# Designing a minibinder for a DUF2383 domain-containing protein

Target, a DUF2383 domain-containing protein from Bacteroidota: MNTDIEKIEDHLKDLVSKNEDAIKGFEKASENSKQAGIKSYFERKVVDRMQFLRELRAAVPELDLGRVEIEGSAAGTLHRTWMDVKAFFAEDNDEAMLEEAVRGDKAAINDYDKALAETMMPHRLKEIIRAQKEHLQNDLQTTEILENHR

Starting binder: SRRRKIEELYALLWEAIAVAETGDLQKVKARRDHLKRMVPRHPEDMRPGLRKAIATLDKEIRRLERRLARQ

The two are predicted to dock like this:
């Protein structure tokens, strides 16, 4: 029988892994960006995602989400390689990094929606996940504004 | 042209991301092999990005093979 606990665990491990990849991605975006304001924006996104991880891990300590191996996914690693290549050949590194951040923020919101769609997800976990999704939605708006004002 | 090769490089890497997300061992192997064939078709300064992608897909192939061996 496919248990409700296994489904919930899979969603949470996926969110943890995705947030760890995002931290590495925003660190890479900061490294590749040239304008100090844009670097600072990406560094703030790193800090925010570290807080997301703390909240997720604290919410379900019995699952020991901290033991999930944090090498990053293959897709995440390829994405960071793509970012470096893009930055090396692009005329405007800041625009390239902001464009990718828009795509990444949209993808993150989709991942959070998948977890929220799980009907067996406990209400207290849904509240945490929903609050993080709302933060991501606000970030998406900021990122799009920064991209459009370039 | 150089610009065409740069855009081809972006597309190859983006397609590798999409394939890696599938978790499909056969698709990942096929993409890795395709990237290997593309290396000599690109200028030297584009090859490191392709080689990094190949190495990442090789690691993913080993991970997927280990997972299948446990089934």
């Amino acid at each position: 029988m496919n248990t409700d606990i296994e489904k919930i665990e899979d969603h949470l491990k996926d969110l943890v892994s995705k947030n760890e990849d995002a931290i590495k991605g925003f660190e890479k975006a900061s490294e590749n960006s040239k304008q100090a304001g844009i670097k600072s924006y990406f560094e703030r996104k790193v800090v925010d995602r570290m807080q997301f991880l703390r909240e997720l891990r604290a919410a379900v300590p019995e699952l020991d989400l901290g033991r999930v191996e944090i090498e990053g996914s293959a897709a995440g690693t390829l994405h960071r390689t793509w970012m470096d290549v893009k930055a090396f050949f692009a005329e405007d590194n800041d625009e390239a990094m902001l464009e990718e951040a828009v795509r990444g923020d949209k993808a993150a919101i989709n991942d959070y929606d998948k977890a929220l769609a799980e009907t067996m997800m406990p209400h207290r976990l849904k509240e945490i996940i929903r609050a993080q999704k709302e933060h991501l939605q606000n970030d998406l708006q900021t990122t799009e504004i920064l991209e459009n004002h370039r | 042209s150089r610009r065409r090769k740069i855009e081809e490089l972006y597309a190859l890497l983006w397609e590798a991301i999409a394939v890696a997300e599938t978790g499909d061992l056969q698709k990942v192997k096929a993409r890795r092999d395709h990237l290997k064939r593309m290396v000599p078709r690109h200028p030297e300064d584009m090859r490191p990005g392709l080689r990094k992608a190949i190495a990442t897909l090789d690691k993913e192939i080993r991970r997927l093979e280990r997972r299948l061996a446990r089934q």

Every structure and ranking here is a computed prediction rather than a measurement.

## Step 1: Y10→F, W14→G, G49→A

Q: How does the starting binder fare with Y10→F, W14→G and G49→A?

A: It ranks far lower, so the start remains the incumbent, the best design so far. In binder helix 1, W14 lies against target W82 and R103, whereas glycine only grazes W82. F10 keeps the tyrosine's contacts and position 49 stays marginal, making the missing tryptophan ring the likeliest cause.

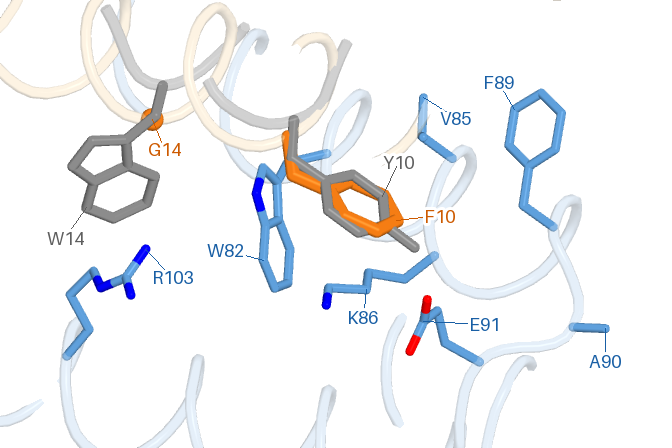
Y10→F and W14→G near target W82, V85, K86 and R103, with old side chains gray, new ones orange and target residues blue. These views use one predicted model apiece and draw its polar contacts as dashes; some don't hold up in repeat predictions, and the text doesn't count them.

## Step 2: I6→K, W14→R

Q: What comes of adding positive charges through I6→K and W14→R?

A: The variant ranks lower. Binder K6 still meets target F89. R14 keeps the tryptophan's partners and forms a salt bridge with target E100, but repulsion from nearby target R103 may offset that attraction.

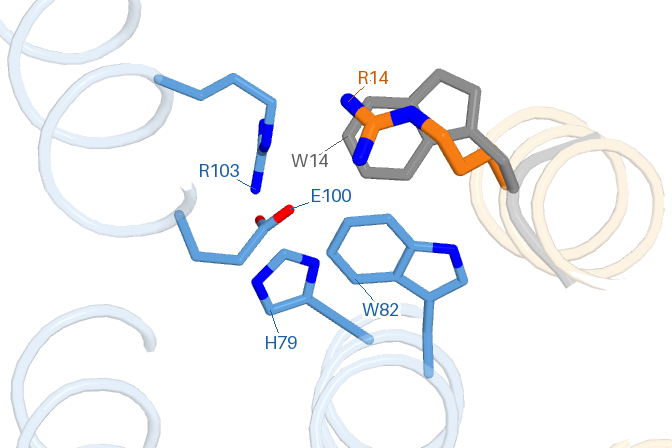
W14→R beside target H79, W82, E100 and R103.

## Step 3: I6→W, W14→Q

Q: Where do I6→W and W14→Q leave the design?

A: Far lower in the ranking, with no reliable placement on the target. Tryptophan may be too bulky beside target F89, or glutamine may cover target W82 poorly, but there are no new contacts to check.

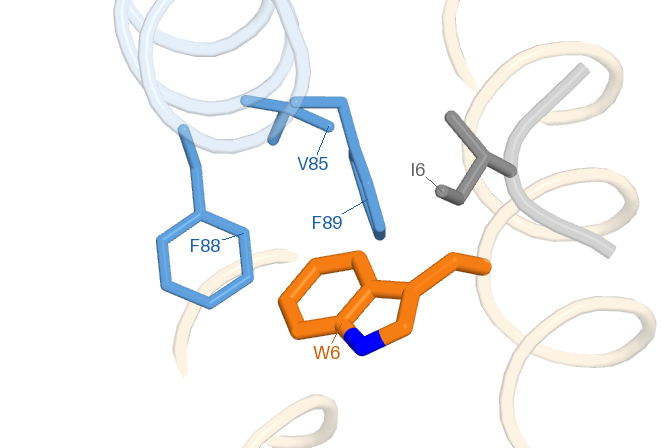
I6→W with target V85, F88 and F89.

## Step 4: I17→V, D45→Y

Q: Do I17→V and D45→Y move the design up or down?

A: Together they rank lower. The shorter binder V17 still reaches target L78 and H79 but loses W82, while Y45 in helix 3 meets target F89 as aspartate does. Reduced hydrophobic coverage at 17 is one plausible cost.

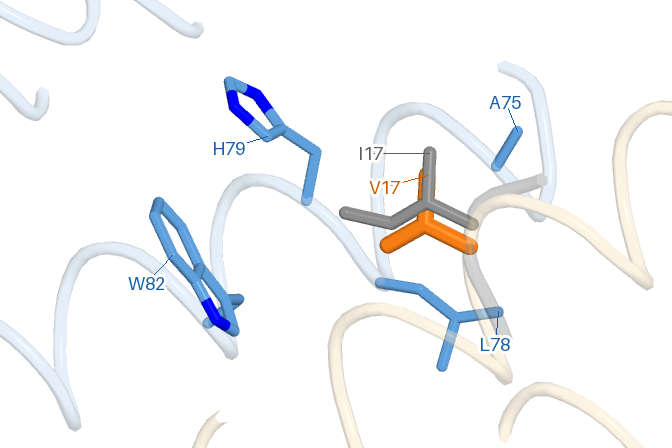
I17→V among target A75, L78, H79 and W82.

## Step 5: I17→F, R31→Y

Q: What do the aromatic replacements I17→F and R31→Y bring?

A: A higher rank, and both carry forward. Binder F17 keeps target L78 and H79 and trades W82 for A75. Meanwhile, binder Y10 gains a backbone hydrogen bond with target W82, and W14 reaches target E100. Y31 in helix 2 makes no lasting target contact, so F17 seems the likelier contributor, though it is not tested alone.

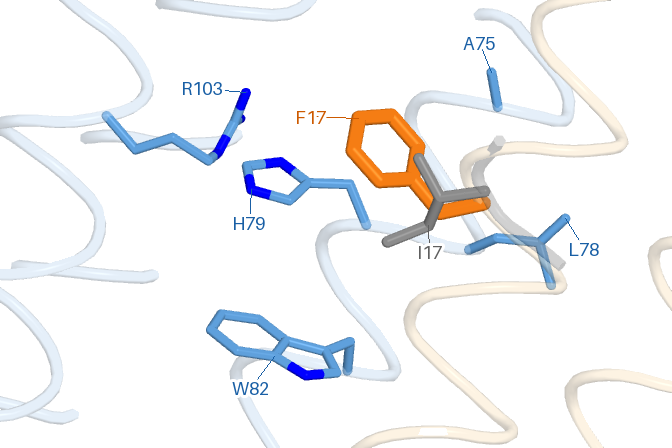
I17→F near target A75, L78, H79 and W82.

## Step 6: I6→W, T56→L

Q: How does the new incumbent respond to I6→W and T56→L?

A: The result ranks far lower, and no dependable complex emerges. In the incumbent, binder T56 nestles against target A74, T77 and L78, where leucine may not fit. I6→W also features in step 3's drop, so either replacement could be responsible.

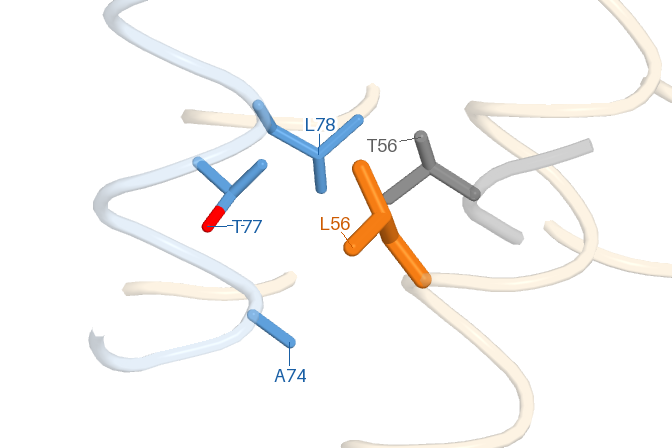
T56→L beside target A74, T77 and L78.

## Step 7: F17→L, D45→Y, K52→Y

Q: What happens with F17→L, D45→Y and K52→Y?

A: This combination ranks far lower, and its position on the target is uncertain. In the incumbent, binder F17 covers target A75, L78 and H79, D45 meets F89, and K52 meets T81. With all these patches altered together, the cause cannot be singled out.

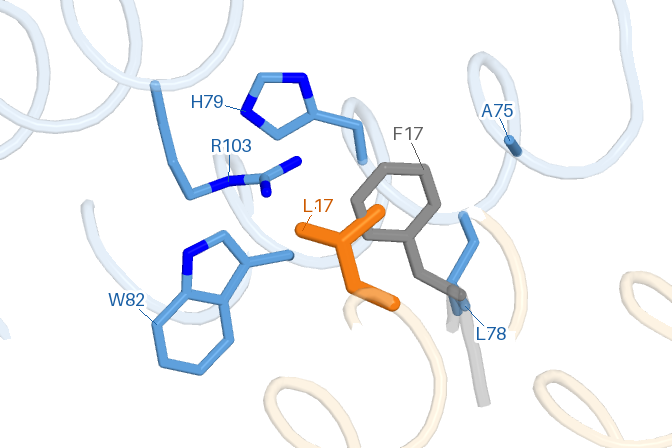
F17→L among target A75, L78, H79 and W82.

## Step 8: D45→N, M46→Q

Q: How do the amide side chains of D45→N and M46→Q compare?

A: They rank far lower. Both binder positions lose their hold on target F89, and binder W14 parts from target E100. Methionine's flexible, nonpolar chain probably suits an aromatic ring better than polar glutamine does.

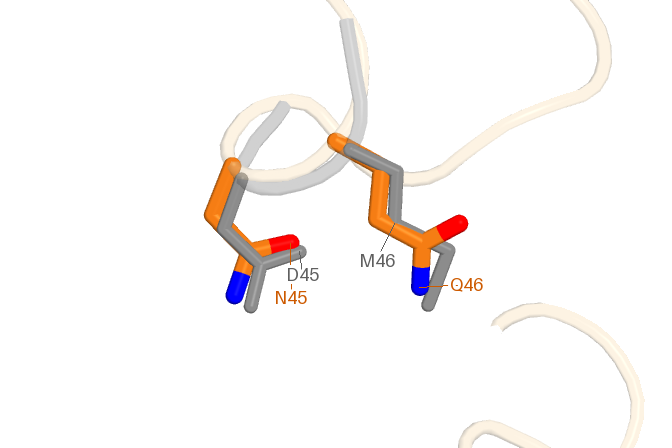
D45→N and M46→Q, with the old binder laid onto the new pose and no target residue close enough to draw.

## Step 9: Y10→E, W14→Y, F17→I

Q: What follows from Y10→E, W14→Y and F17→I, all in helix 1?

A: The design ranks higher and becomes the incumbent. Binder E10 gives up target V85, K86 and F89, rests against W82 and forms a salt bridge with R103, despite the like charge of target E100 nearby. Binder Y14 retains target W82 and R103 while hydrogen bonding to H79 and E100. I17 keeps the phenylalanine's partners. The new polar pairings plausibly suit this charged patch, since tyrosine offers both a ring and a hydroxyl.

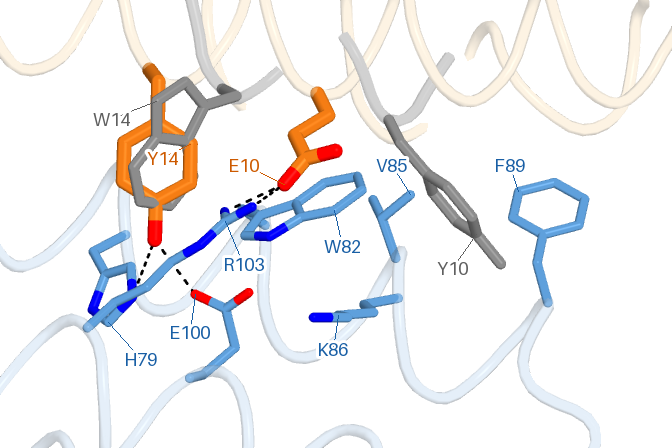
W14→Y and Y10→E near target H79, W82, E100 and R103.

## Step 10: M46→W, A53→I

Q: What is the effect of larger side chains from M46→W and A53→I?

A: A far lower rank. Binder W46 only brushes target F89, which methionine contacts fully, and I53 merely skims target L78 and T81. Binder Y14 also loses target H79, hydrogen bond included, suggesting that the added bulk shifts the interface.

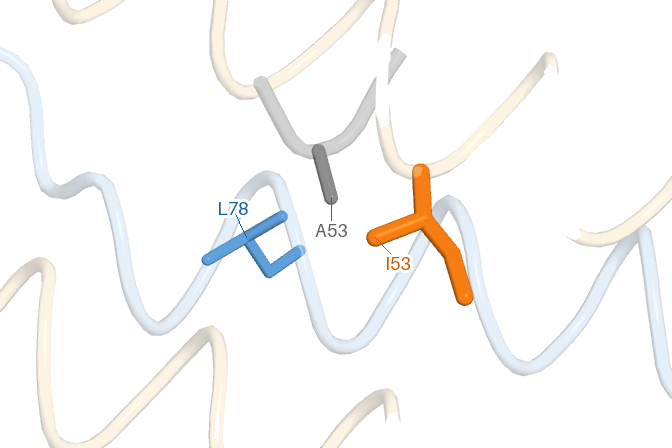
A53→I next to target L78.

## Step 11: R2→S, Y31→Q

Q: Where does the design land with R2→S and Y31→Q?

A: It ranks higher, and both replacements join the incumbent. Binder S2 drops the arginine's contact with target F89, and position 31 has no stable target contact before or after. The contacts do not explain this gain.

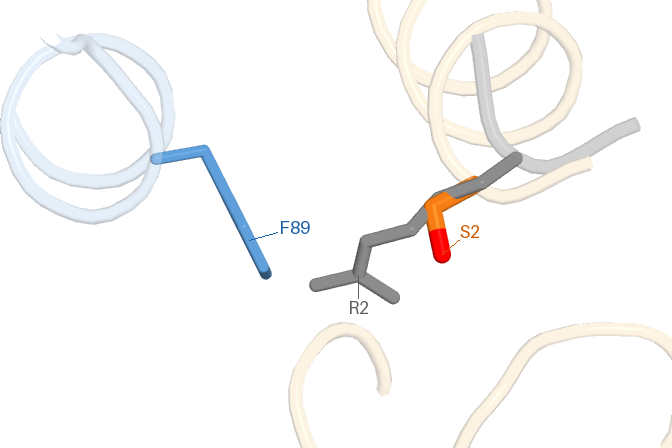
R2→S near target F89.

## Step 12: Y14→D, L57→W

Q: How do Y14→D and L57→W affect the ranking?

A: The variant falls far lower and cannot be placed reliably. Aspartate removes the binder ring that lies against target H79, W82 and R103, and could repel target E100. Binder L57 only grazes target L78, and tryptophan there might crowd its surroundings.

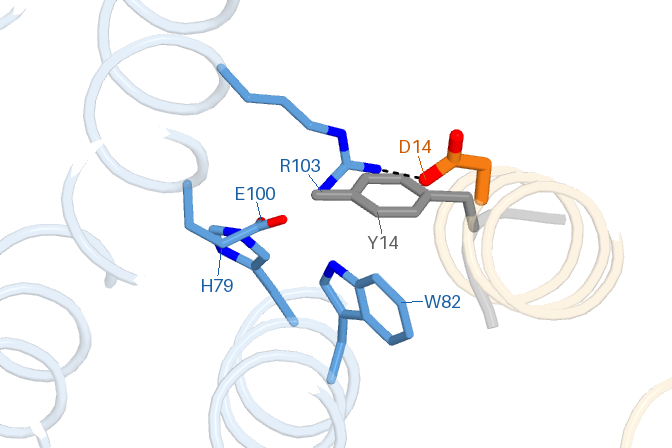
Y14→D with target H79, W82, E100 and R103.

## Step 13: T56→V, K59→R

Q: What results from T56→V and K59→R in helix 3?

A: The ranking is about level, and the incumbent stays. Binder V56, similar in shape to threonine, keeps target A74, T77 and L78, while R59 loses the lysine's salt bridge to target E71. Neither the hydroxyl nor that bridge appears essential, unless opposing effects cancel.

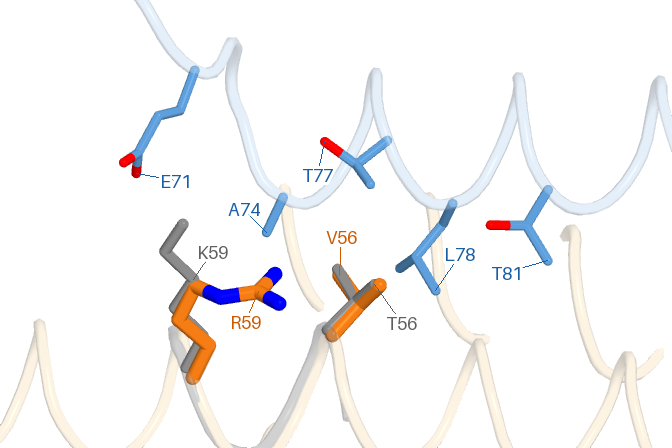
T56→V and K59→R beside target E71, A74, T77 and L78.

## Step 14: A20→I, L57→F

Q: How does the hydrophobic pair A20→I and L57→F fare?

A: It ranks lower than the incumbent. Binder I20 keeps target A74 and A75, and both new side chains press against target L78, but binder A16 loses that same leucine. The larger groups may displace an existing close fit.

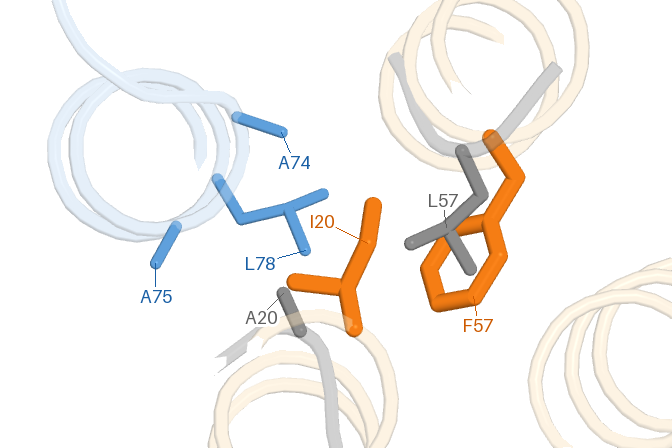
A20→I and L57→F around target A74, A75 and L78.

## Step 15: A20→G, M46→Q, T56→I

Q: What do A20→G, M46→Q and T56→I do together?

A: They send the design far lower, leaving no trustworthy arrangement to inspect. Glycine removes the binder methyl facing target A74 and A75 and may loosen the helix. M46→Q recurs from step 8, and isoleucine adds bulk at 56, so any of them could contribute.

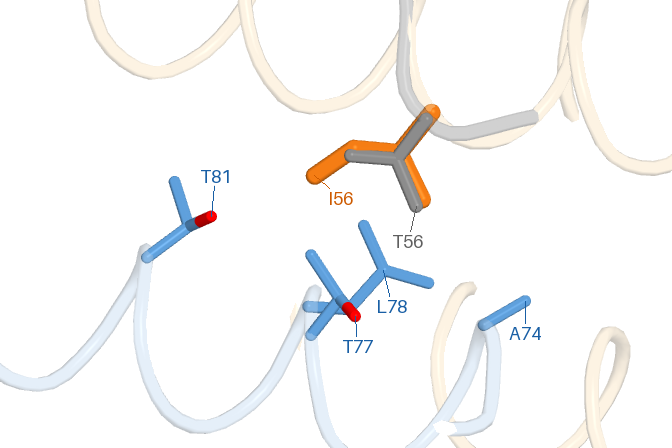
T56→I near target A74, T77, L78 and T81.

## Step 16: E10→G, Y14→R

Q: How does the incumbent take E10→G and Y14→R?

A: The variant ranks far lower. Binder G10 cannot form the salt bridge to target R103. R14 loses the tyrosine's hydrogen bonds to target H79, E100 and R103, along with its W82 contact. It sits against the equally positive R103, probably an unfavorable pairing, as in step 2.

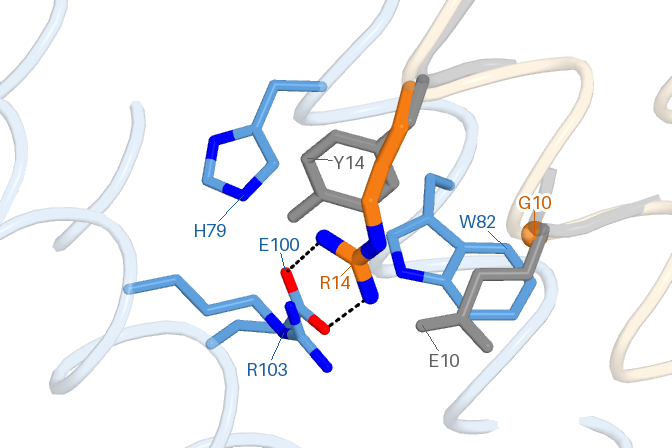
Y14→R and E10→G beside target H79, W82, E100 and R103.

## The final design

The overall best is the incumbent from step 11: SSRRKIEELEALLYEAIAVAETGDLQKVKAQRDHLKRMVPRHPEDMRPGLRKAIATLDKEIRRLERRLARQ

It carries R2→S, Y10→E, W14→Y and R31→Q, with position 17 back at isoleucine. It ranks far higher than the start, and its interface is predicted with confidence.

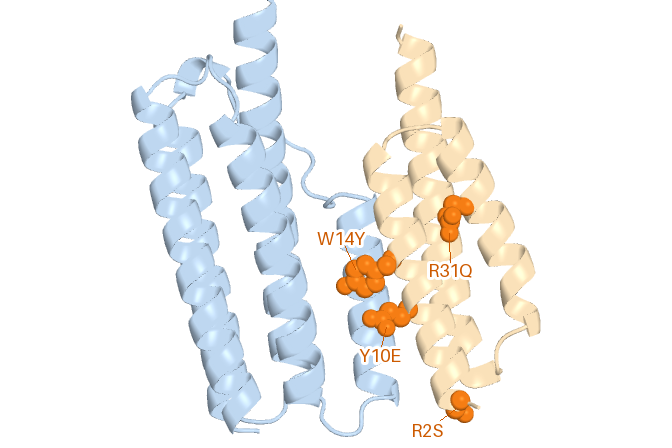
The final complex, with the target pale blue, the binder pale orange and side chains that differ from the start as orange spheres.

## What this target wants from a binder

The predictions favor a largely hydrophobic face with a matched polar patch. At that patch, they favor a hydrogen-bonding aromatic, binder Y14, against target H79, W82, E100 and R103, and an acidic binder E10 paired with R103. These arrive together, so their separate worth is unknown.

Around target A74, A75, L78 and H79, the favored binder has a substantial hydrophobic residue at 17, isoleucine or phenylalanine, small alanines at 16 and 20, and compact threonine or valine at 56. Nonpolar binder I6 and M46 cover target F89, while L9 and L13 meet target V85 and W82, respectively.

The predictions disfavor designs with glycine, glutamine or a charge at binder position 14, glutamine or tryptophan at 46, and extra bulk at 6, 20, 53 or 57. Each caution comes from combined replacements, so it marks a likely risk rather than an isolated cause.